# Minibinder design against a SigE family RNA polymerase sigma factor

The target is a SigE family RNA polymerase sigma factor from unclassified Nocardioides.

Target sequence: MQHEREYAAFVAERWPTLLRSAVFLGATPDEAEDLVQVTLVLCYRKWHLVRTAENRDGYVYRMLLNVLRSDRRSAWHRIRSPREATDQPVADTTEATEIADAVHRALATLSKEQREVVVLRYFVQLSEAQTAAALGIPAGTVKSRLARSLAQLSANDHLADVTGGRS

Starting binder: SSSNVNLFVMLFGIFASQVEYTDSEKVKESQLKRLKKAAKNMDKEEKERAKEVLEKQSKNFSKKALKIFDKIMKFLSQ

Predicted structure:
Amino acid sequence: MQHEREYAAFVAERWPTLLRSAVFLGATPDEAEDLVQVTLVLCYRKWHLVRTAENRDGYVYRMLLNVLRSDRRSAWHRIRSPREATDQPVADTTEATEIADAVHRALATLSKEQREVVVLRYFVQLSEAQTAAALGIPAGTVKSRLARSLAQLSANDHLADVTGGRS
Amino acid sequence: SSSNVNLFVMLFGIFASQVEYTDSEKVKESQLKRLKKAAKNMDKEEKERAKEVLEKQSKNFSKKALKIFDKIMKFLSQ
């Protein structure tokens, strides 16, 4: 009872960020819903570990990354087949949709490893240490990779076109 | 969308990082203007959440990032 209510609150709080993170990490919008659902089922099965973890979000996002990587090796694709495109990339406003699309395009110019660091550090808002733990890399690597990635994003035309170039 | 706050915070992080690498006041002004435009895309509740997130992160900001932070916090408060 108490654990189920905690889990439900945990899910409700994290669902939108998990969904957008999956897309930013390379999932299609249709794949993202399925991948997040699988991730959350895994969190439920391991809830006693997740709820007591010092770095809950790091644990959850490590699971998301593992699920995403499994999908890329075709295991997820064989089990789940996205047959219908749910047109849910649209935010509440036209400007929010344009910003999200521009960020997505800019992130696509980064390596997968750079994208992971930027998404976890700045979109998910994990600390440097939490990100290092989630990715299984040294904190110094997170710091240097993030710095390089942010410099590349600051010069990116996709962001300039939406957030800056159209002002 | 409930992710608008996170998009805004991400844009803030990119801008704050950029000011560490440029002395151009024209670039800084342009980026601050873009960030303010993105902030207008958030409703009142989303702005309050953005302020909470940035406040928590500010403990690790450089002096240059804190100047941008102060300006944005004032803007989010109207």

All structures and effects on binding here are computational predictions, not measurements.

## Trial 1

Histidine in place of the binder's Gly13 and isoleucine in place of Ala65: predicted binding improves greatly. In helix 1, Gly13 only grazes the target's Tyr122, whereas histidine offers a ring that packs against it. The binder's Phe15 also gains contact with target Leu159. Position 65 makes no lasting contact either way, so histidine is the likelier contributor. Both mutations carry forward.

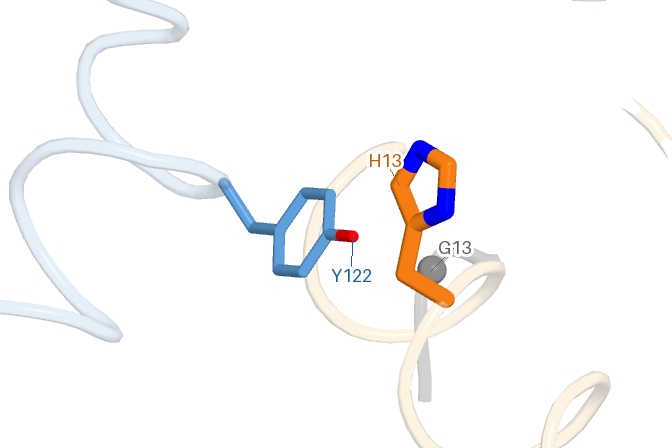
Histidine in place of Gly13 beside target Tyr122, with the old side chain gray, the new one orange and target residues blue. Only one of the repeated predictions is pictured each time, with dashes for its possible hydrogen bonds; a bond that most other predictions lack is treated as absent in the text.

## Trial 2

Lysine in place of the binder's Ser2, asparagine in place of His13 and valine in place of Asn41 are together predicted to be neutral. Asn13 still rests on target Tyr122, and position 2 stays peripheral. In helix 2, Val41 packs against target Glu95, Ala96 and Ile99, but the binder's Asn6 loses its hydrogen bond to target Thr17. Gains and losses may cancel, and nothing is kept.

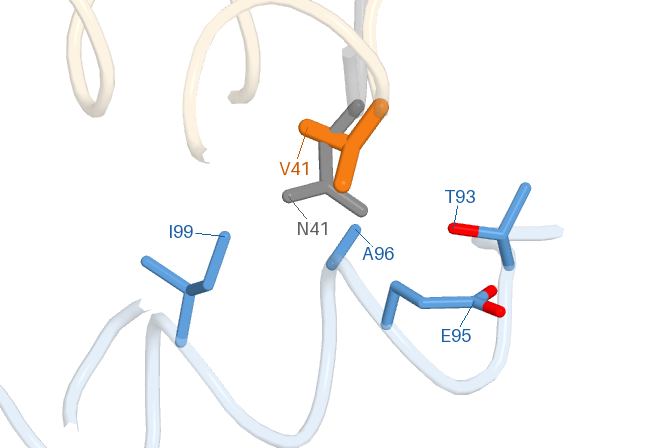
Valine in place of Asn41, with target Glu95, Ala96 and Ile99.

## Trial 3

With leucine in place of Met10, valine in place of Ser17 and glutamate in place of Gln18, the binder should bind far less tightly than the best design so far. No reliable pose emerges. Met10 had nestled among target Val103, Leu107, Tyr122 and Phe123, where branched leucine may fit poorly. Disturbing Gln18's hydrogen bond to the backbone of target Ser154 could also contribute.

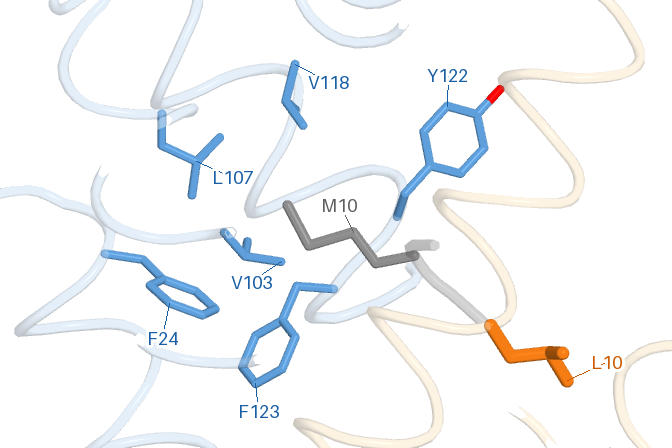
Leucine in place of Met10, laid onto the earlier pose among target Val103, Leu107, Tyr122 and Phe123.

## Trial 4

Asparagine in place of the binder's Gln31, lysine in place of Arg34 and isoleucine in place of Asn41 give a predicted improvement. All lie in helix 2, with position 31 off the interface. Ile41 packs against target Glu95 and Ala96, while Lys34 touches target Thr163 but lacks arginine's hydrogen bonds. The binder's Asn6 also loses two hydrogen bonds, so the added nonpolar packing may outweigh these polar losses. All three carry forward.

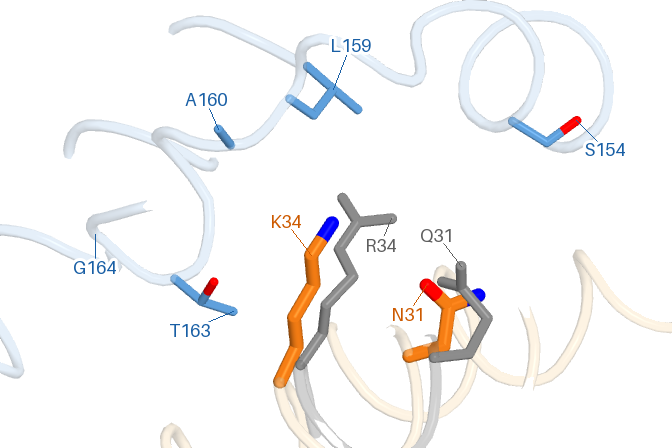
Lysine in place of Arg34 and asparagine in place of Gln31, with target Leu159, Ala160 and Thr163.

## Trial 5

Arginine in place of the binder's Leu7 and asparagine in place of Tyr21: predicted binding deteriorates sharply. Leu7 sits against the target's hydrophobic Phe24, Ile99, Ala100 and Val103. Arginine retains only Ala100 and brings positive charge close to target Arg20, probably a poor match on both counts. Asn21 also gives up tyrosine's contact with target Ala151.

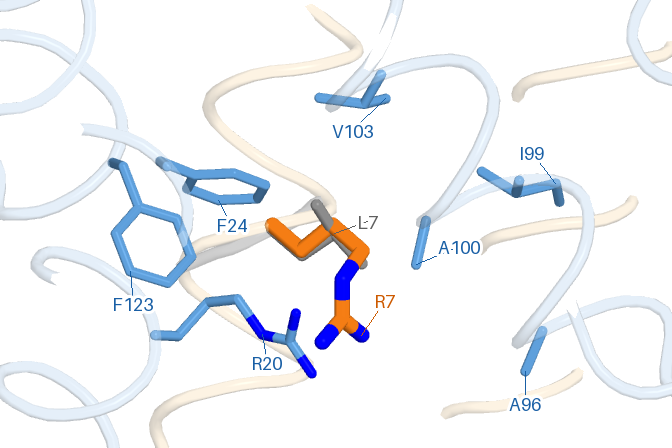
Arginine in place of Leu7, with target Arg20, Phe24, Ile99, Ala100 and Val103.

## Trial 6

Arginine in place of the binder's His13 and histidine in place of Phe15 are predicted to be highly detrimental. Arg13 packs on target Tyr122 and adds a hydrogen bond to it, but His15 loses phenylalanine's contact with target Val162, and the pose shifts. A more polar ring may suit that nonpolar spot poorly.

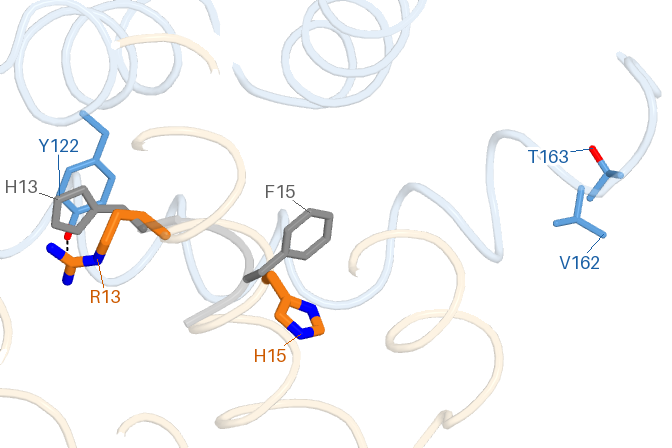
Arginine in place of His13 and histidine in place of Phe15, with target Tyr122 and Val162.

## Trial 7

With valine in place of Ile41 and arginine in place of Val53, the binder should bind much more weakly. It adopts a different pose, in which Val41 has no stable contact. Position 53, in helix 3, moves from the fringe of target Gln125 onto target Gly165. Valine packed well at 41 in trial 2, which makes the long, charged arginine the stronger suspect.

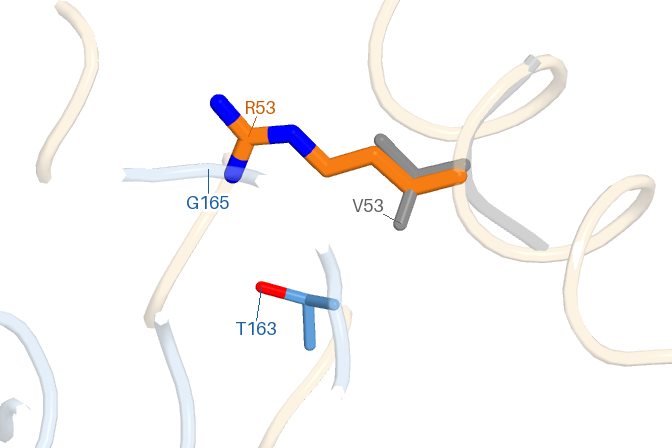
Arginine in place of Val53 near target Thr163 and Gly165, with the old binder laid onto the new pose.

## Trial 8

Valine in place of the binder's Ser1 and asparagine in place of Ser2 give a predicted regression. At this N-terminal tip, Val1 only brushes target Glu13 and Pro16, and position 2 remains out of steady contact. The contacts do not explain the decline.

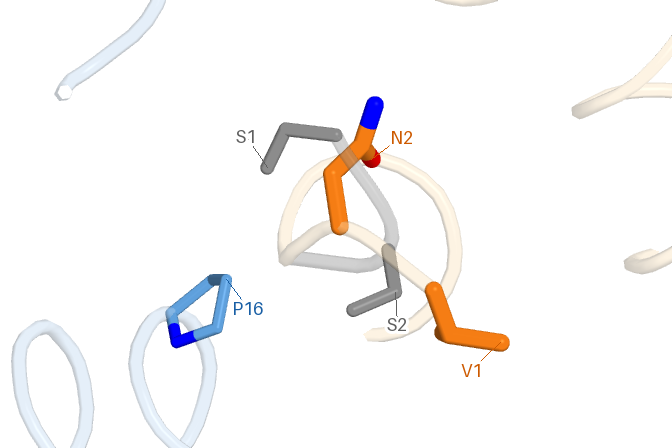
Valine in place of Ser1 and asparagine in place of Ser2 near target Pro16, with the old binder laid onto the new pose.

## Trial 9

Glutamate in place of the binder's Ile14 and alanine in place of Ile41: predicted binding falls steeply. The complex cannot be modelled with confidence. Ile14 had packed on target Leu153, a nonpolar site where a charge is probably costly, and alanine offers less surface to target Glu95 and Ala96.

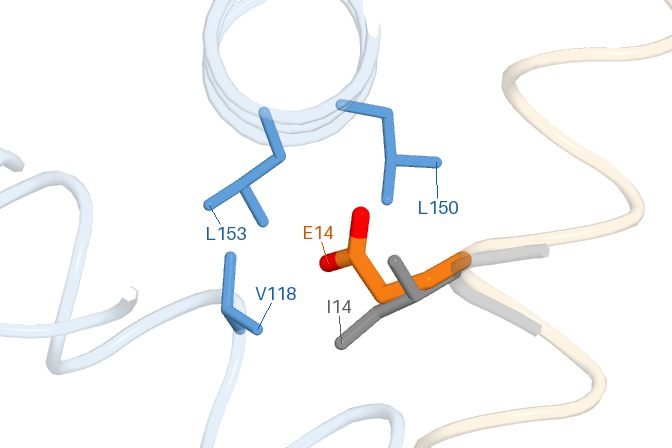
Glutamate in place of Ile14, laid onto the earlier pose near target Val118, Leu150 and Leu153.

## Trial 10

Aspartate in place of the binder's Lys37 and methionine in place of Ile41 are predicted to be detrimental. Yet contacts grow: Asp37 packs on target Thr163, Met41 adds target Ile99, and the binder's Asn6 regains hydrogen bonds. They leave the decline unexplained, though reversing a charge near the target's acidic Glu95 may play a part.

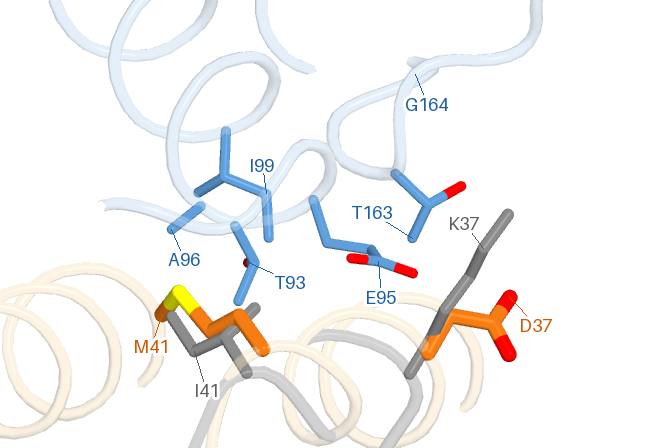
Aspartate in place of Lys37 and methionine in place of Ile41, with target Glu95, Ala96, Ile99 and Thr163.

## Trial 11

With histidine in place of Ser2, glutamine in place of Met10 and arginine in place of Lys34, the binder should bind far less tightly. Gln10 touches target Phe24 and Phe123 but loses Val103, Leu107, Val119 and Tyr122. The pose shifts, and the binder's Asn6 lets go of target Phe123. His2 makes no lasting contact and Arg34 restores a starting residue, so a polar amide in a hydrophobic pocket is the likeliest cause.

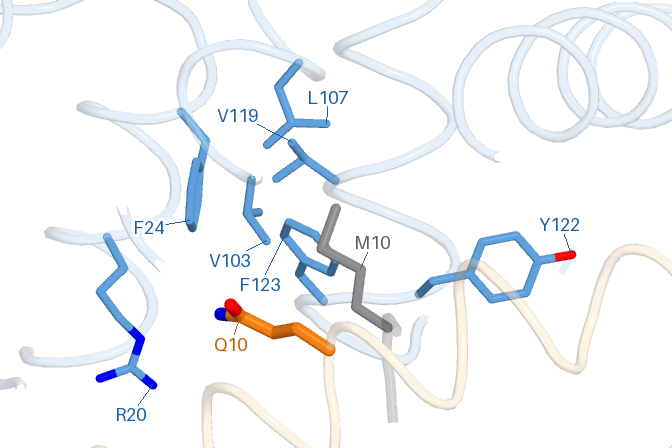
Glutamine in place of Met10, with target Phe24, Val103, Leu107, Val119, Tyr122 and Phe123.

## Trial 12

Methionine in place of the binder's Ser3 and leucine in place of Val53 give a large predicted regression. Position 3 trades target Pro16 for Arg20 and Phe123, while the binder's Leu7 loses target Ile99 and Val103. Leu53 stays marginal beside target Gln125. The bulkier methionine may lever the start of helix 1 out of position.

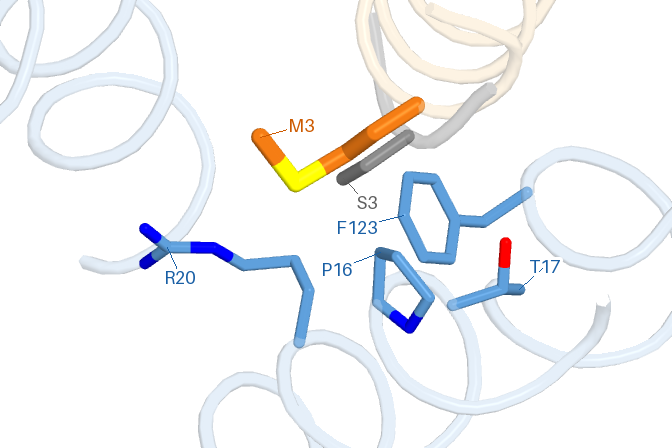
Methionine in place of Ser3, with target Pro16, Arg20 and Phe123.

## Trial 13

Phenylalanine in place of the binder's Met10 and arginine in place of Lys37: predicted binding deteriorates greatly. No dependable pose is found. Lys37 had been only lightly engaged, so a plausible reading is that a rigid ring cannot fit where flexible methionine lies among target Val103, Leu107, Val119, Tyr122 and Phe123.

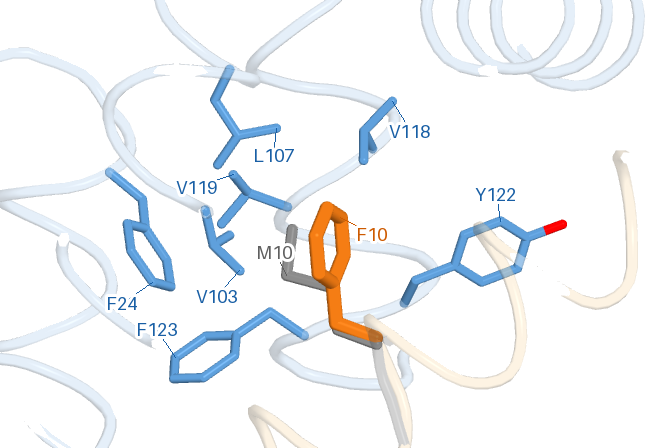
Phenylalanine in place of Met10, laid onto the earlier pose among target Val103, Leu107, Tyr122 and Phe123.

## Trial 14

Phenylalanine in place of the binder's Leu11, tyrosine in place of Phe15 and glutamate in place of Lys34 are predicted to be strongly detrimental. The binder docks differently. Position 11 moves from target Val103 to Tyr122 and Leu150, Tyr15 loses target Val162, and Glu34 leaves target Thr163. Added bulk, a new hydroxyl or the reversed charge could each be responsible.

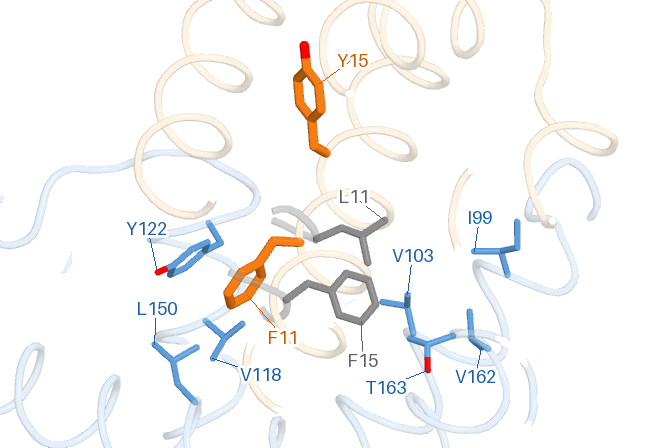
Phenylalanine in place of Leu11 and tyrosine in place of Phe15, with target Val103, Tyr122, Leu150 and Val162.

## Trial 15

With lysine in place of Ser17, glycine in place of Gln18 and aspartate in place of Tyr21, the binder should bind more tightly than the best design so far. Lysine's long carbon chain keeps target Leu150 and adds Ala151, while Gly18 and Asp21 largely withdraw from target Ser154 and Ala151. The binder's Ile14 gains target Ser154, and its Asn6 recovers hydrogen bonds to target Thr17 and Gln125. Helix 1 may be seated better overall. All three mutations are kept.

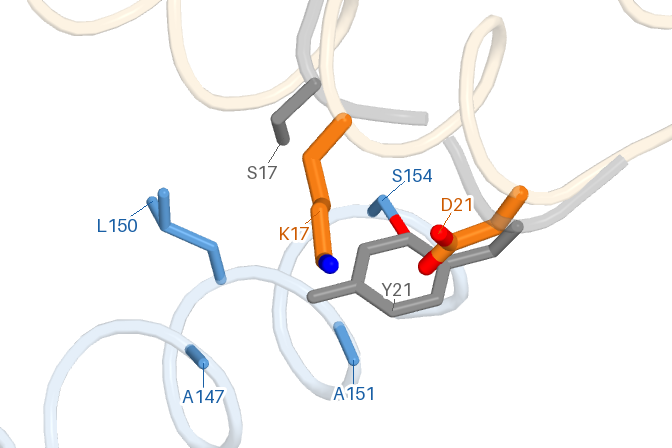
Lysine in place of Ser17 and aspartate in place of Tyr21, with target Leu150, Ala151 and Ser154.

## The resulting design

The best design combines the mutations of trials 1, 4 and 15. It is predicted to bind far better than the starting binder, with a confidently modelled interface.

Final binder: SSSNVNLFVMLFHIFAKGVEDTDSEKVKESNLKKLKKAAKIMDKEEKERAKEVLEKQSKNFSKKILKIFDKIMKFLSQ

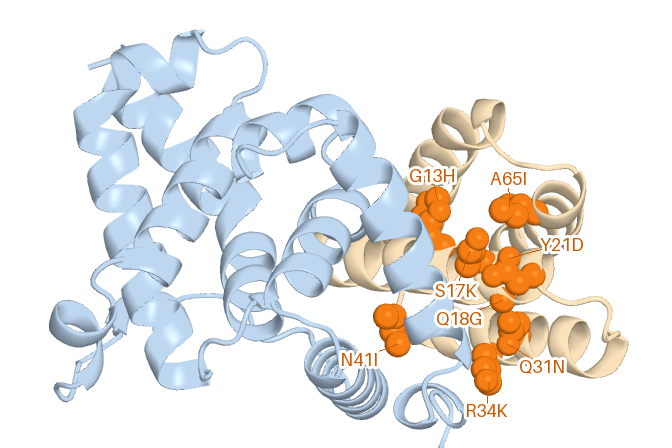
The final complex, with the target pale blue, the binder pale orange and side chains that differ from the start as orange spheres.

## What the target wants

Every trial combines mutations, so single-position preferences are inferences. The predictions favor a hydrophobic face on the binder's helix 1: Leu7 against target Phe24, Ile99, Ala100 and Val103, flexible Met10 against Leu107, Tyr122 and Phe123, Leu11 against Val103, and Ile14 and Phe15 against the patch formed by Leu153, Leu159 and Val162.

Around that face, they favor a side chain such as histidine at binder position 13 to cover target Tyr122, and lysine at 17 across target Leu150 and Ala151. The binder's Ser3 and Asn4 hydrogen-bond to target Arg20, and its Asn6 to target Thr17, Gln125 and the Phe123 backbone. On helix 2, Lys34 and Lys37 bond to the target backbone at Leu159, Ala160 and Thr163, while nonpolar Ile41 covers target Glu95 and Ala96.

The predictions argue against charged or more polar side chains at binder positions 7, 10, 14 and 15, and against branching or a ring at 10. More tentatively, they disfavor added bulk at 3, 11 and 53 and acidic residues at 34 and 37.